# Fitting a nanobody to a Dyadobacter MIP18 family-like protein

How do you grip a surface where acidic side chains sit beside greasy ones? Carboxylates are costly to pull out of water without a partner, while valines and leucines prefer to be covered. This site on the MIP18 family-like domain-containing protein from Dyadobacter has both.

Target sequence: MQTTPETEAEILQERAFRILKTVIDPELYVNIIDLGLVYEVVFAPGLVQVKMTLSTPHCPLGEAIVGRVDEVMSGEFPDRETVVTLVWEPAWTPEMITEAGKRAL

Starting nanobody (VHH): EVQLVESGGGLVQTGDSLRLSCAASGSTSNIKRGAWFRQAPGKQRELVARVKKDDSPLYADFAKVRFTISRDTAKQTVYLQMSSLRPEDTAVYYCAVVPGGLNYWGQGTQVTVSS

A model of the two together, with the target as the first chain:
């Protein structure tokens, strides 16, 4: 099947979000996508960037979550360098939790 | 905390070679891999190469033939050997290391290749 650049980008995004849903917050037992912690995934030549946040800047489990994100993204996209970036704007709020995340809590 | 110092950039002629160095200090024991990126004016930052702890490399297509990434664990330093430089290689080159899951970035070193 021939793919267009727009379709290819959609496939990459779907793969990224699917694999990121395997990253579970170890305190809440909800995946980080449904907690609203992943703000953006950006693909560029040779790299994939995950722009994400934590519920607080001093989250004690933050290193574990970020490390797991790096691990799963590197495994899914071995032909790209994974870059995980913590961002604090906008500040995370509980309103960012998805409907599925709310039901899982 | 990891601190990075890049060095080795400068102004060179087409066809010249340069070796970029990225020295890491601080909490370096868990660095999984190191990388070099570059950003030319008006362009997005792009991967040049990265090297894992087992020395396995990944190169961008433009770098595969002309550039070599390596590391010296004893010195906590990542190197980029650039050969056969061309004007289109002109950019700020950034080192990055990944000690846990986050990228730590250097300040960048300018490489300018004149024709």
């Amino acid at each position: 099947m021939q793919t267009t650049p727009e379709t290819e980008a959609e496939i990459l995004q779907e793969r990224a979000f699917r694999i990121l849903k395997t990253v579970i917050d170890p305190e809440l037992y909800v995946n980080i996508i449904d907690l609203g912690l992943v703000y953006e995934v950006v693909f560029a030549p040779g790299l994939v960037q995950v722009k994400m946040t934590l519920s607080t800047p001093h989250c004690p489990l933050g290193e574990a979550i970020v490390g797991r994100v790096d691990e799963v993204m590197s495994g899914e996209f071995p032909d790209r360098e994974t870059v995980v970036t913590l961002v604090w704007e906008p500040a995370w709020t509980p309103e960012m939790i998805t409907e599925a995340g709310k039901r899982a809590l | 905390e990891v601190q990075l110092v890049e060095s080795g950039g400068g102004l060179v002629q087409t066809g010249d070679s340069l070796r970029l160095s990225c020295a890491a200090s601080g909490s370096t024991s868990n660095i999984k891999r190191g990388a070099w990126f570059r950003q030319a004016p008006g362009k997005q930052r792009e991967l040049v190469a990265r090297v894992k702890k087992d020395d396995s490399p990944l190169y961008a297509d433009f770098a595969k033939v002309r550039f070599t990434i390596s590391r010296d664990t004893a010195k906590q330093t990542v190197y980029l050997q650039m050969s056969s430089l061309r004007p289109e290689d002109t950019a700020v080159y950034y080192c990055a290391v990944v000690p846990g899951g986050l990228n730590y970035w250097g300040q960048g070193t300018q490489v300018t290749v004149s024709s």

Every structure and binding outcome here is computed, not measured. Numbering runs sequentially along each chain, without an antibody scheme.

At the start, binder K32, R33 and R50 meet the target's acidic pair, D70 and E81. Binder L102 and N103, in CDR3, cover target V66, V83, V84 and L86. This design is our current lead.

## Design 1: T28I

What's the binding verdict on T28I?

Prediction: Favorable, with much stronger binding. Neither threonine nor the greasier isoleucine at this CDR1 position steadily touches the target. New framework contacts appear, binder F37 with target E81 and binder Q44 with target A44 and P45, so the effect may be indirect. T28I becomes the current lead.

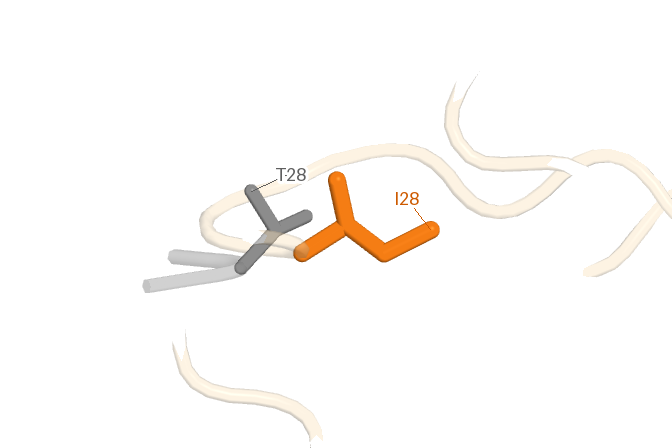
T28I, with no target residue near enough to draw; close-ups show old side chains in gray, new ones in orange and target residues in blue. Only one of the repeated predictions is pictured each time, with dashes for its possible hydrogen bonds; the text follows the consensus of the predictions, so the two can differ.

## Design 2: K53N/G100R

Would K53N/G100R mature affinity?

Prediction: No, it erodes affinity. In CDR3, G100 only grazes target D70, whereas arginine forms a salt bridge with target E63. Position 53, in CDR2, has no stable contact either way. These contacts don't explain the loss.

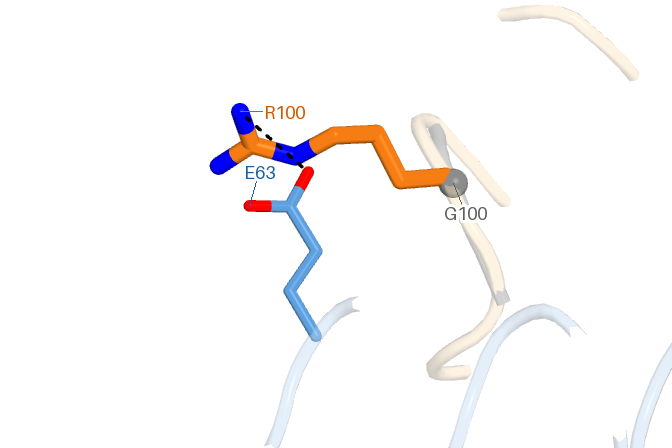
G100R with target E63.

## Design 3: L102A/N103K

Could L102A/N103K boost binding?

Prediction: No, it likely reduces binding sharply. Alanine gives up leucine's hold on target V66, V84 and L86, merely brushing E63. Lysine pairs with target E81, but asparagine's packing on V83 and backbone hydrogen bond to V84 disappear. The pose shifts and framework contacts with target A44 and P45 go too. A new salt bridge seems poor compensation.

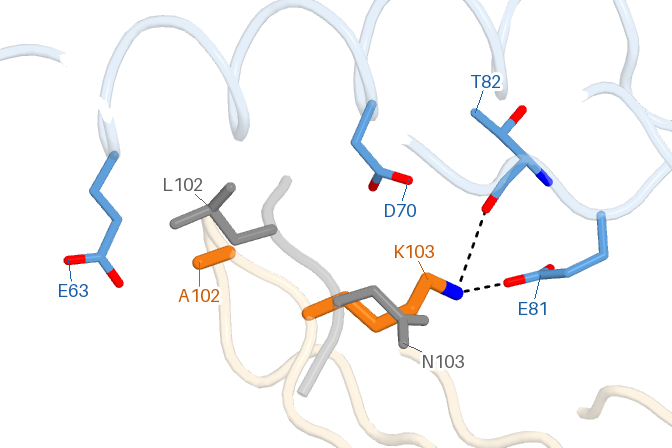
L102A/N103K with target E63, D70, E81 and T82, the old binder overlaid on the new pose.

## Design 4: R33W/N103E

Is R33W/N103E a stronger binder than the current lead, or a weaker one?

Prediction: A far weaker one, with no reliable pose. In the lead, R33 of CDR1 bridges target D70 and E81 and hydrogen-bonds to the T82 backbone. Tryptophan removes its charge, while N103E brings an acid toward an already acidic site. Either could be responsible.

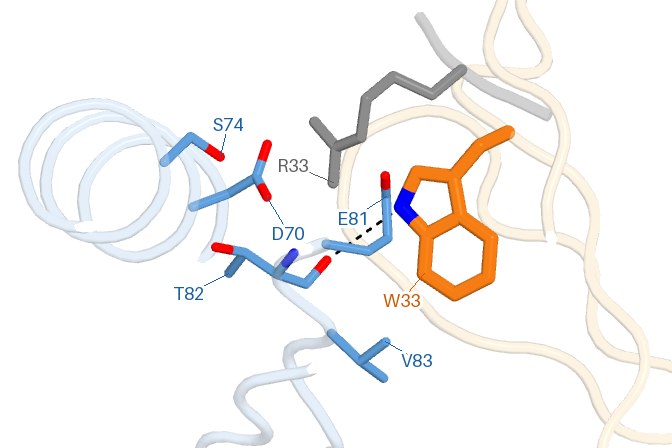
R33W with target D70, S74, E81, T82 and V83.

## Design 5: K32R/R50Y

What's the verdict on K32R/R50Y?

Prediction: Unfavorable, with much weaker binding and an uncertain placement. In the lead, K32 (CDR1) pairs with target D70, and R50 (CDR2) with target E81. K32R keeps its charge and R50Y does not, but this design cannot separate their effects.

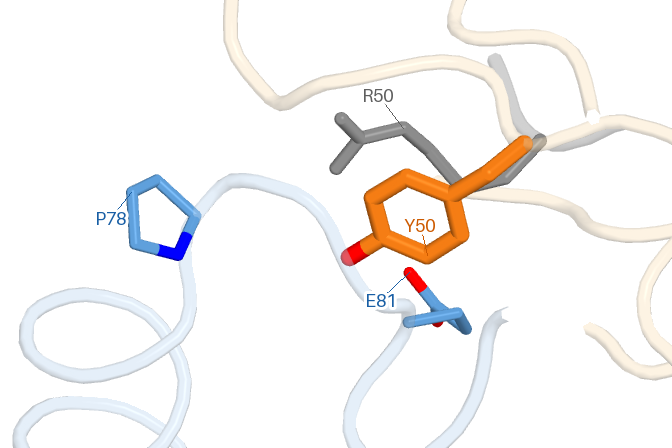
R50Y overlaid on the earlier pose, with target P78 and E81.

## Design 6: R33N

Would R33N count as affinity maturation?

Prediction: No, affinity falls steeply, and no convincing pose emerges. Asparagine can hydrogen-bond, but being short and neutral, it probably cannot replace arginine between target D70 and E81.

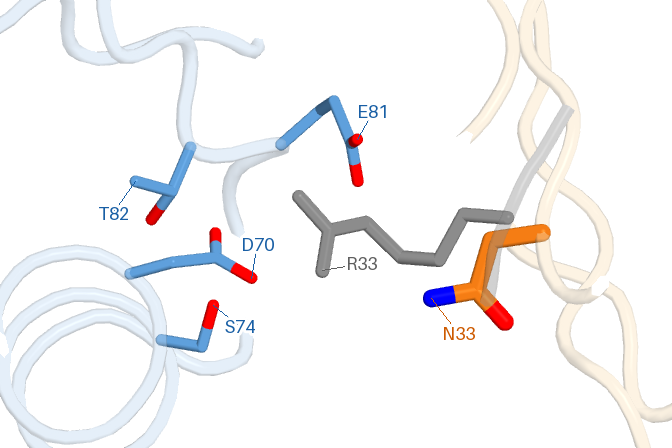
R33N overlaid on the earlier pose, with target D70, S74, E81 and T82.

## Design 7: G100R

Could G100R alone strengthen binding?

Prediction: No, it likely weakens it. This time arginine only skims target E63, G67 and D70, and binder L102 loses contact with target V84. The mutation may disturb the loop's hydrophobic fit without earning a dependable salt bridge.

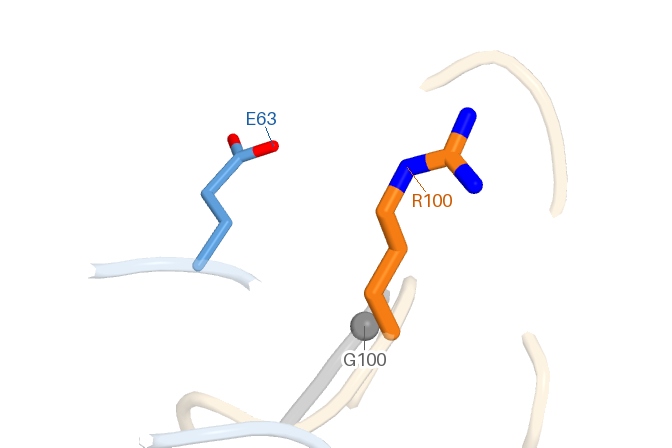
G100R beside target E63.

## Design 8: K53N

Does K53N alone make a stronger binder or a weaker one?

Prediction: Neither; it binds about equally. Neither side chain steadily engages the target, and the result points to G100R as the liability in design 2. The current lead still carries only T28I.

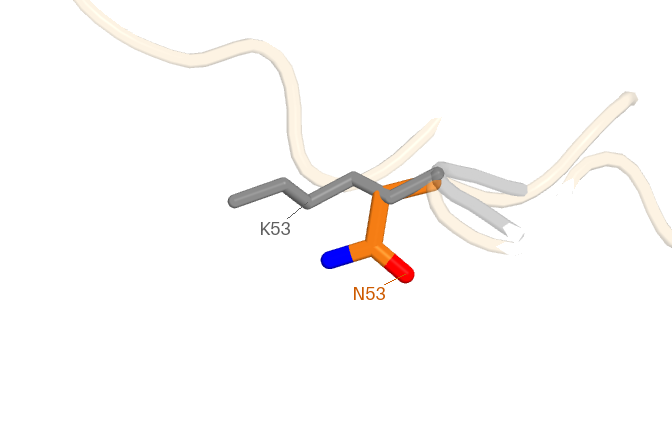
K53N, with no target residue close enough to draw.

## Design 9: R50Y

What's the binding verdict on R50Y by itself?

Prediction: Strongly unfavorable, with no dependable pose. R50 both lies against target E81 and offsets its charge, and tyrosine's neutral ring cannot supply that salt bridge. This mutation is enough to account for design 5, leaving the effect of K32R unknown.

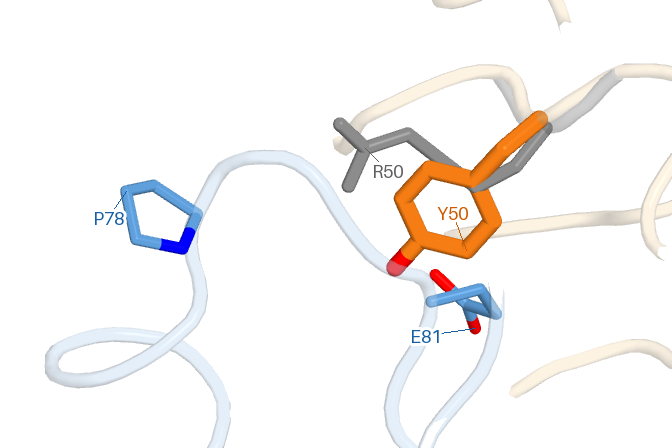
R50Y placed on the earlier pose, beside target P78 and E81.

## Design 10: R33Y

Would R33Y improve affinity?

Prediction: No, it erodes affinity badly and leaves the docking uncertain. Tyrosine reaches farther than asparagine, but its hydroxyl appears to be no substitute for a positive group shared between target D70 and E81.

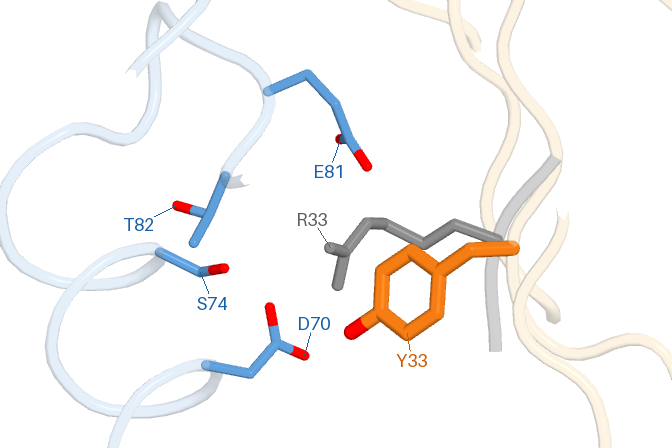
R33Y placed on the earlier pose, with target D70, S74, E81 and T82.

## Design 11: R50E

Could R50E tighten binding?

Prediction: No, binding likely drops sharply, and no clear pose is found. Reversing the charge would set a carboxylate against target E81, presumably turning attraction into repulsion.

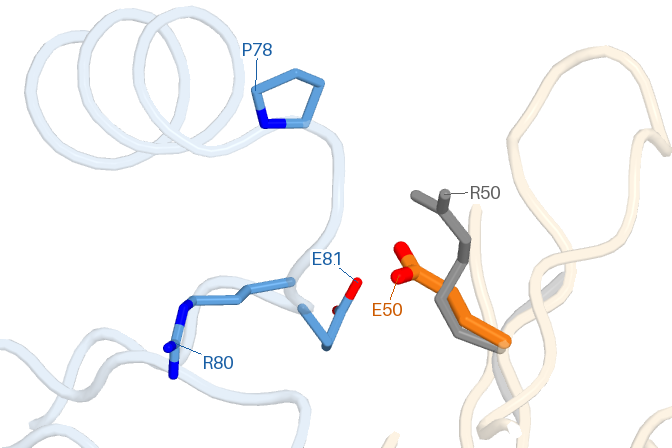
R50E overlaid on the earlier pose, with target P78, R80 and E81.

## Design 12: K53N/P99I

Which describes K53N/P99I: stronger than the current lead, or weaker?

Prediction: Stronger. Neither position holds a steady target contact before or after, so the contacts offer no explanation. Since K53N alone changes little, replacing the rigid proline in CDR3 may be what helps, though P99I is never tested alone. Both mutations join T28I in the current lead.

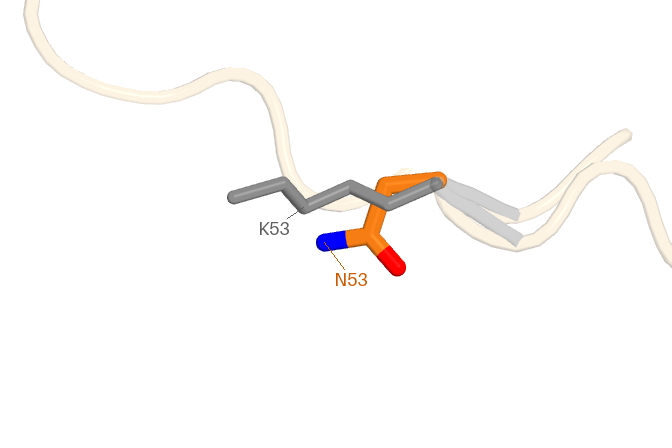
K53N, with no target residue within drawing range.

## Design 13: R33I

What's the verdict on R33I?

Prediction: Unfavorable, with far weaker binding and no trustworthy pose. Isoleucine's hydrocarbon side chain can make neither the salt bridges to target D70 and E81 nor the hydrogen bond to T82, which probably explains the loss.

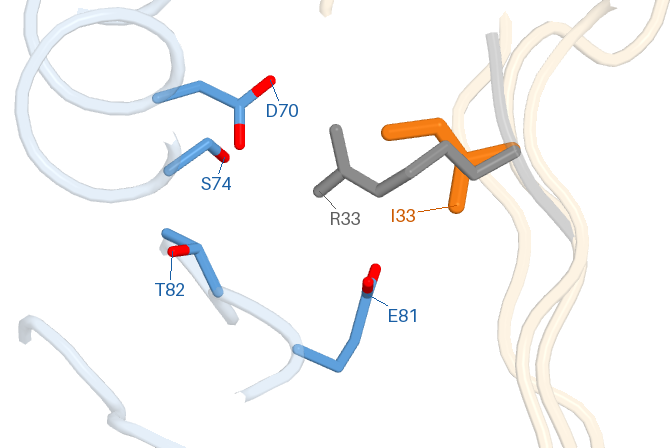
R33I overlaid on the earlier pose, with target D70, S74, E81 and T82.

## Design 14: N103T

Would N103T be an affinity-maturing change?

Prediction: Yes, affinity improves. Like asparagine, threonine rests on target V83 and keeps the backbone hydrogen bond to V84. The contacts are unchanged, but beta-branched threonine favors extended backbones and may suit pairing with this target strand. N103T joins the current lead.

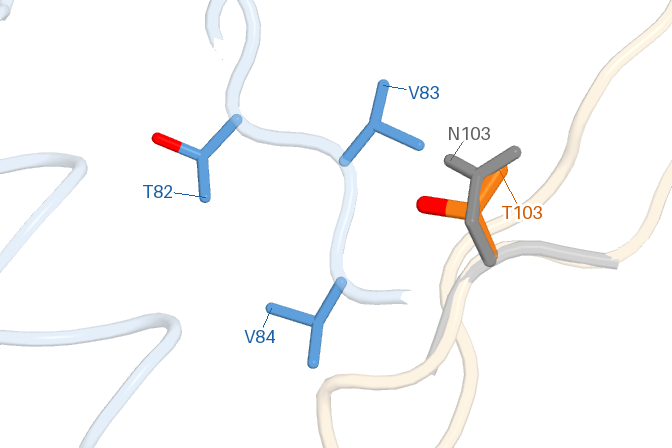
N103T with target T82, V83 and V84.

## Design 15: R33S/L102Y

Could R33S/L102Y boost binding?

Prediction: No, it likely cuts binding severely, leaving no credible pose. Serine lacks the reach and charge to bridge target D70 and E81, while tyrosine may crowd leucine's spot on target V66, V84 and L86. Their shares of the loss are unknown.

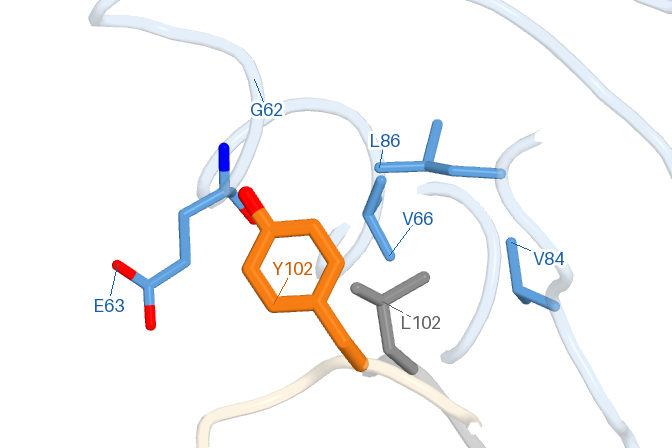
L102Y with target G62, E63, V66, V84 and L86.

## Design 16: G100A

Is the G100A variant a stronger binder or a weaker one?

Prediction: Neither; it is roughly equivalent. In the current lead, glycine lightly brushes target E63, V66 and G67. Alanine settles against E63 to no evident benefit, so glycine stays.

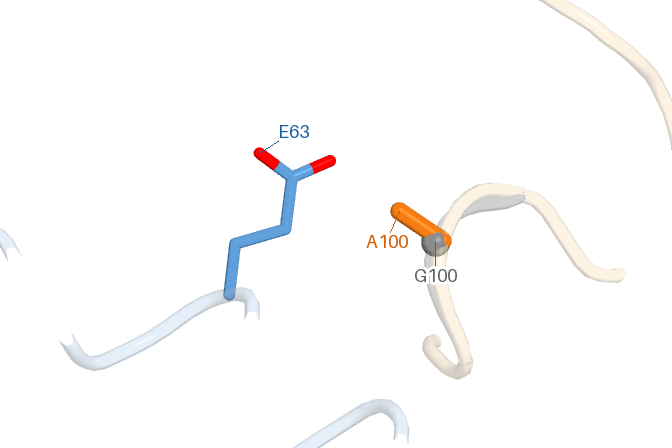
G100A with target E63.

## Design 17: G100F

What's the binding verdict on G100F?

Prediction: Indifferent, with no real change. Phenylalanine also leans on target E63, an acid that probably offers a hydrophobic ring little reward. Bulk alone thus seems not to explain G100R, although that mutation sits on an earlier lead. Glycine stays again.

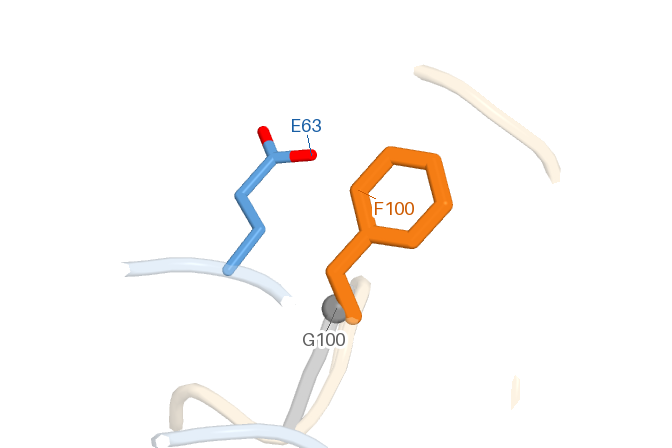
G100F with target E63.

## Design 18: R50Y/L102I

Would R50Y/L102I mature affinity?

Prediction: No, it erodes affinity greatly. Tyrosine lies against target R80 and E81 and hydrogen-bonds to the P78 backbone, but the salt bridge is gone. Isoleucine keeps target V66 and L86 while losing V84, and binder Q44, E46 and L47 let go of target P45. Given how R50Y fares alone, L102I cannot be judged separately.

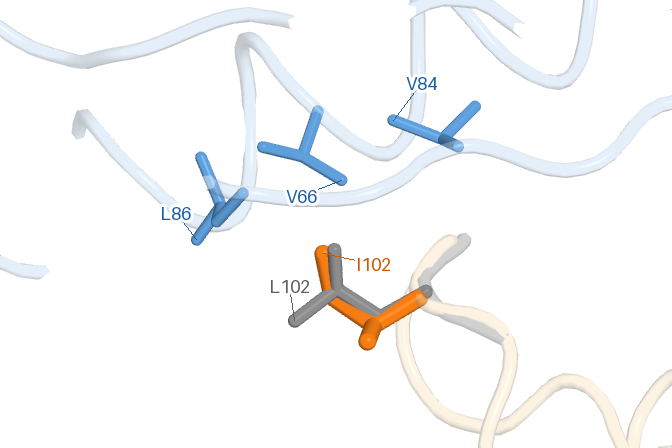
L102I with target V66, V84 and L86.

## The final design: T28I/K53N/P99I/N103T

Design 14 is the best overall. It has a confidently modelled interface and is predicted to bind far better than the starting nanobody.

Final sequence: EVQLVESGGGLVQTGDSLRLSCAASGSISNIKRGAWFRQAPGKQRELVARVKNDDSPLYADFAKVRFTISRDTAKQTVYLQMSSLRPEDTAVYYCAVVIGGLTYWGQGTQVTVSS

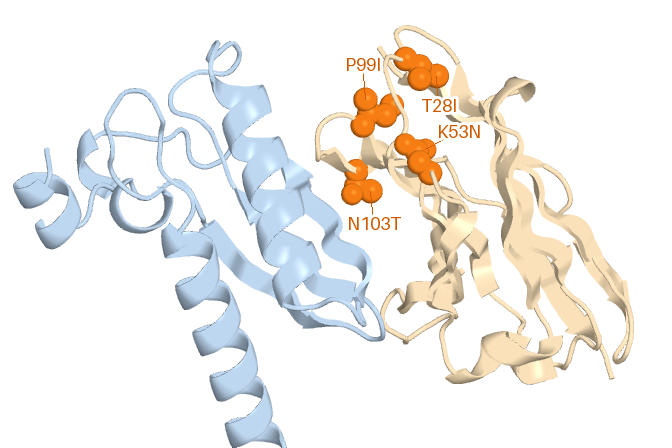
The final complex, target in pale blue and binder in pale orange, with side chains that differ from the start as orange spheres.

## What this target wants

The predictions favor arginine at binder positions 33 and 50: R33 spanning target D70 and E81, and R50 paired with E81. K32 adds a salt bridge to D70. Every design that replaces either arginine fares far worse, so avoid neutral or acidic substitutes.

Next to the acids, they favor leucine at binder 102, covering target V66, V84 and L86, and threonine at 103, lying on V83 with its backbone bonded to V84. Binder F37, Q44, E46, L47, L58 and W105 complete the interface, though none is varied here.

Away from direct contact, the predictions favor isoleucine at binder 28 and the K53N/P99I pair, for reasons that remain uncertain. Position 100 accepts glycine, alanine or phenylalanine, while arginine is disfavored: a nearby target acid is not always a reason to add a positive charge.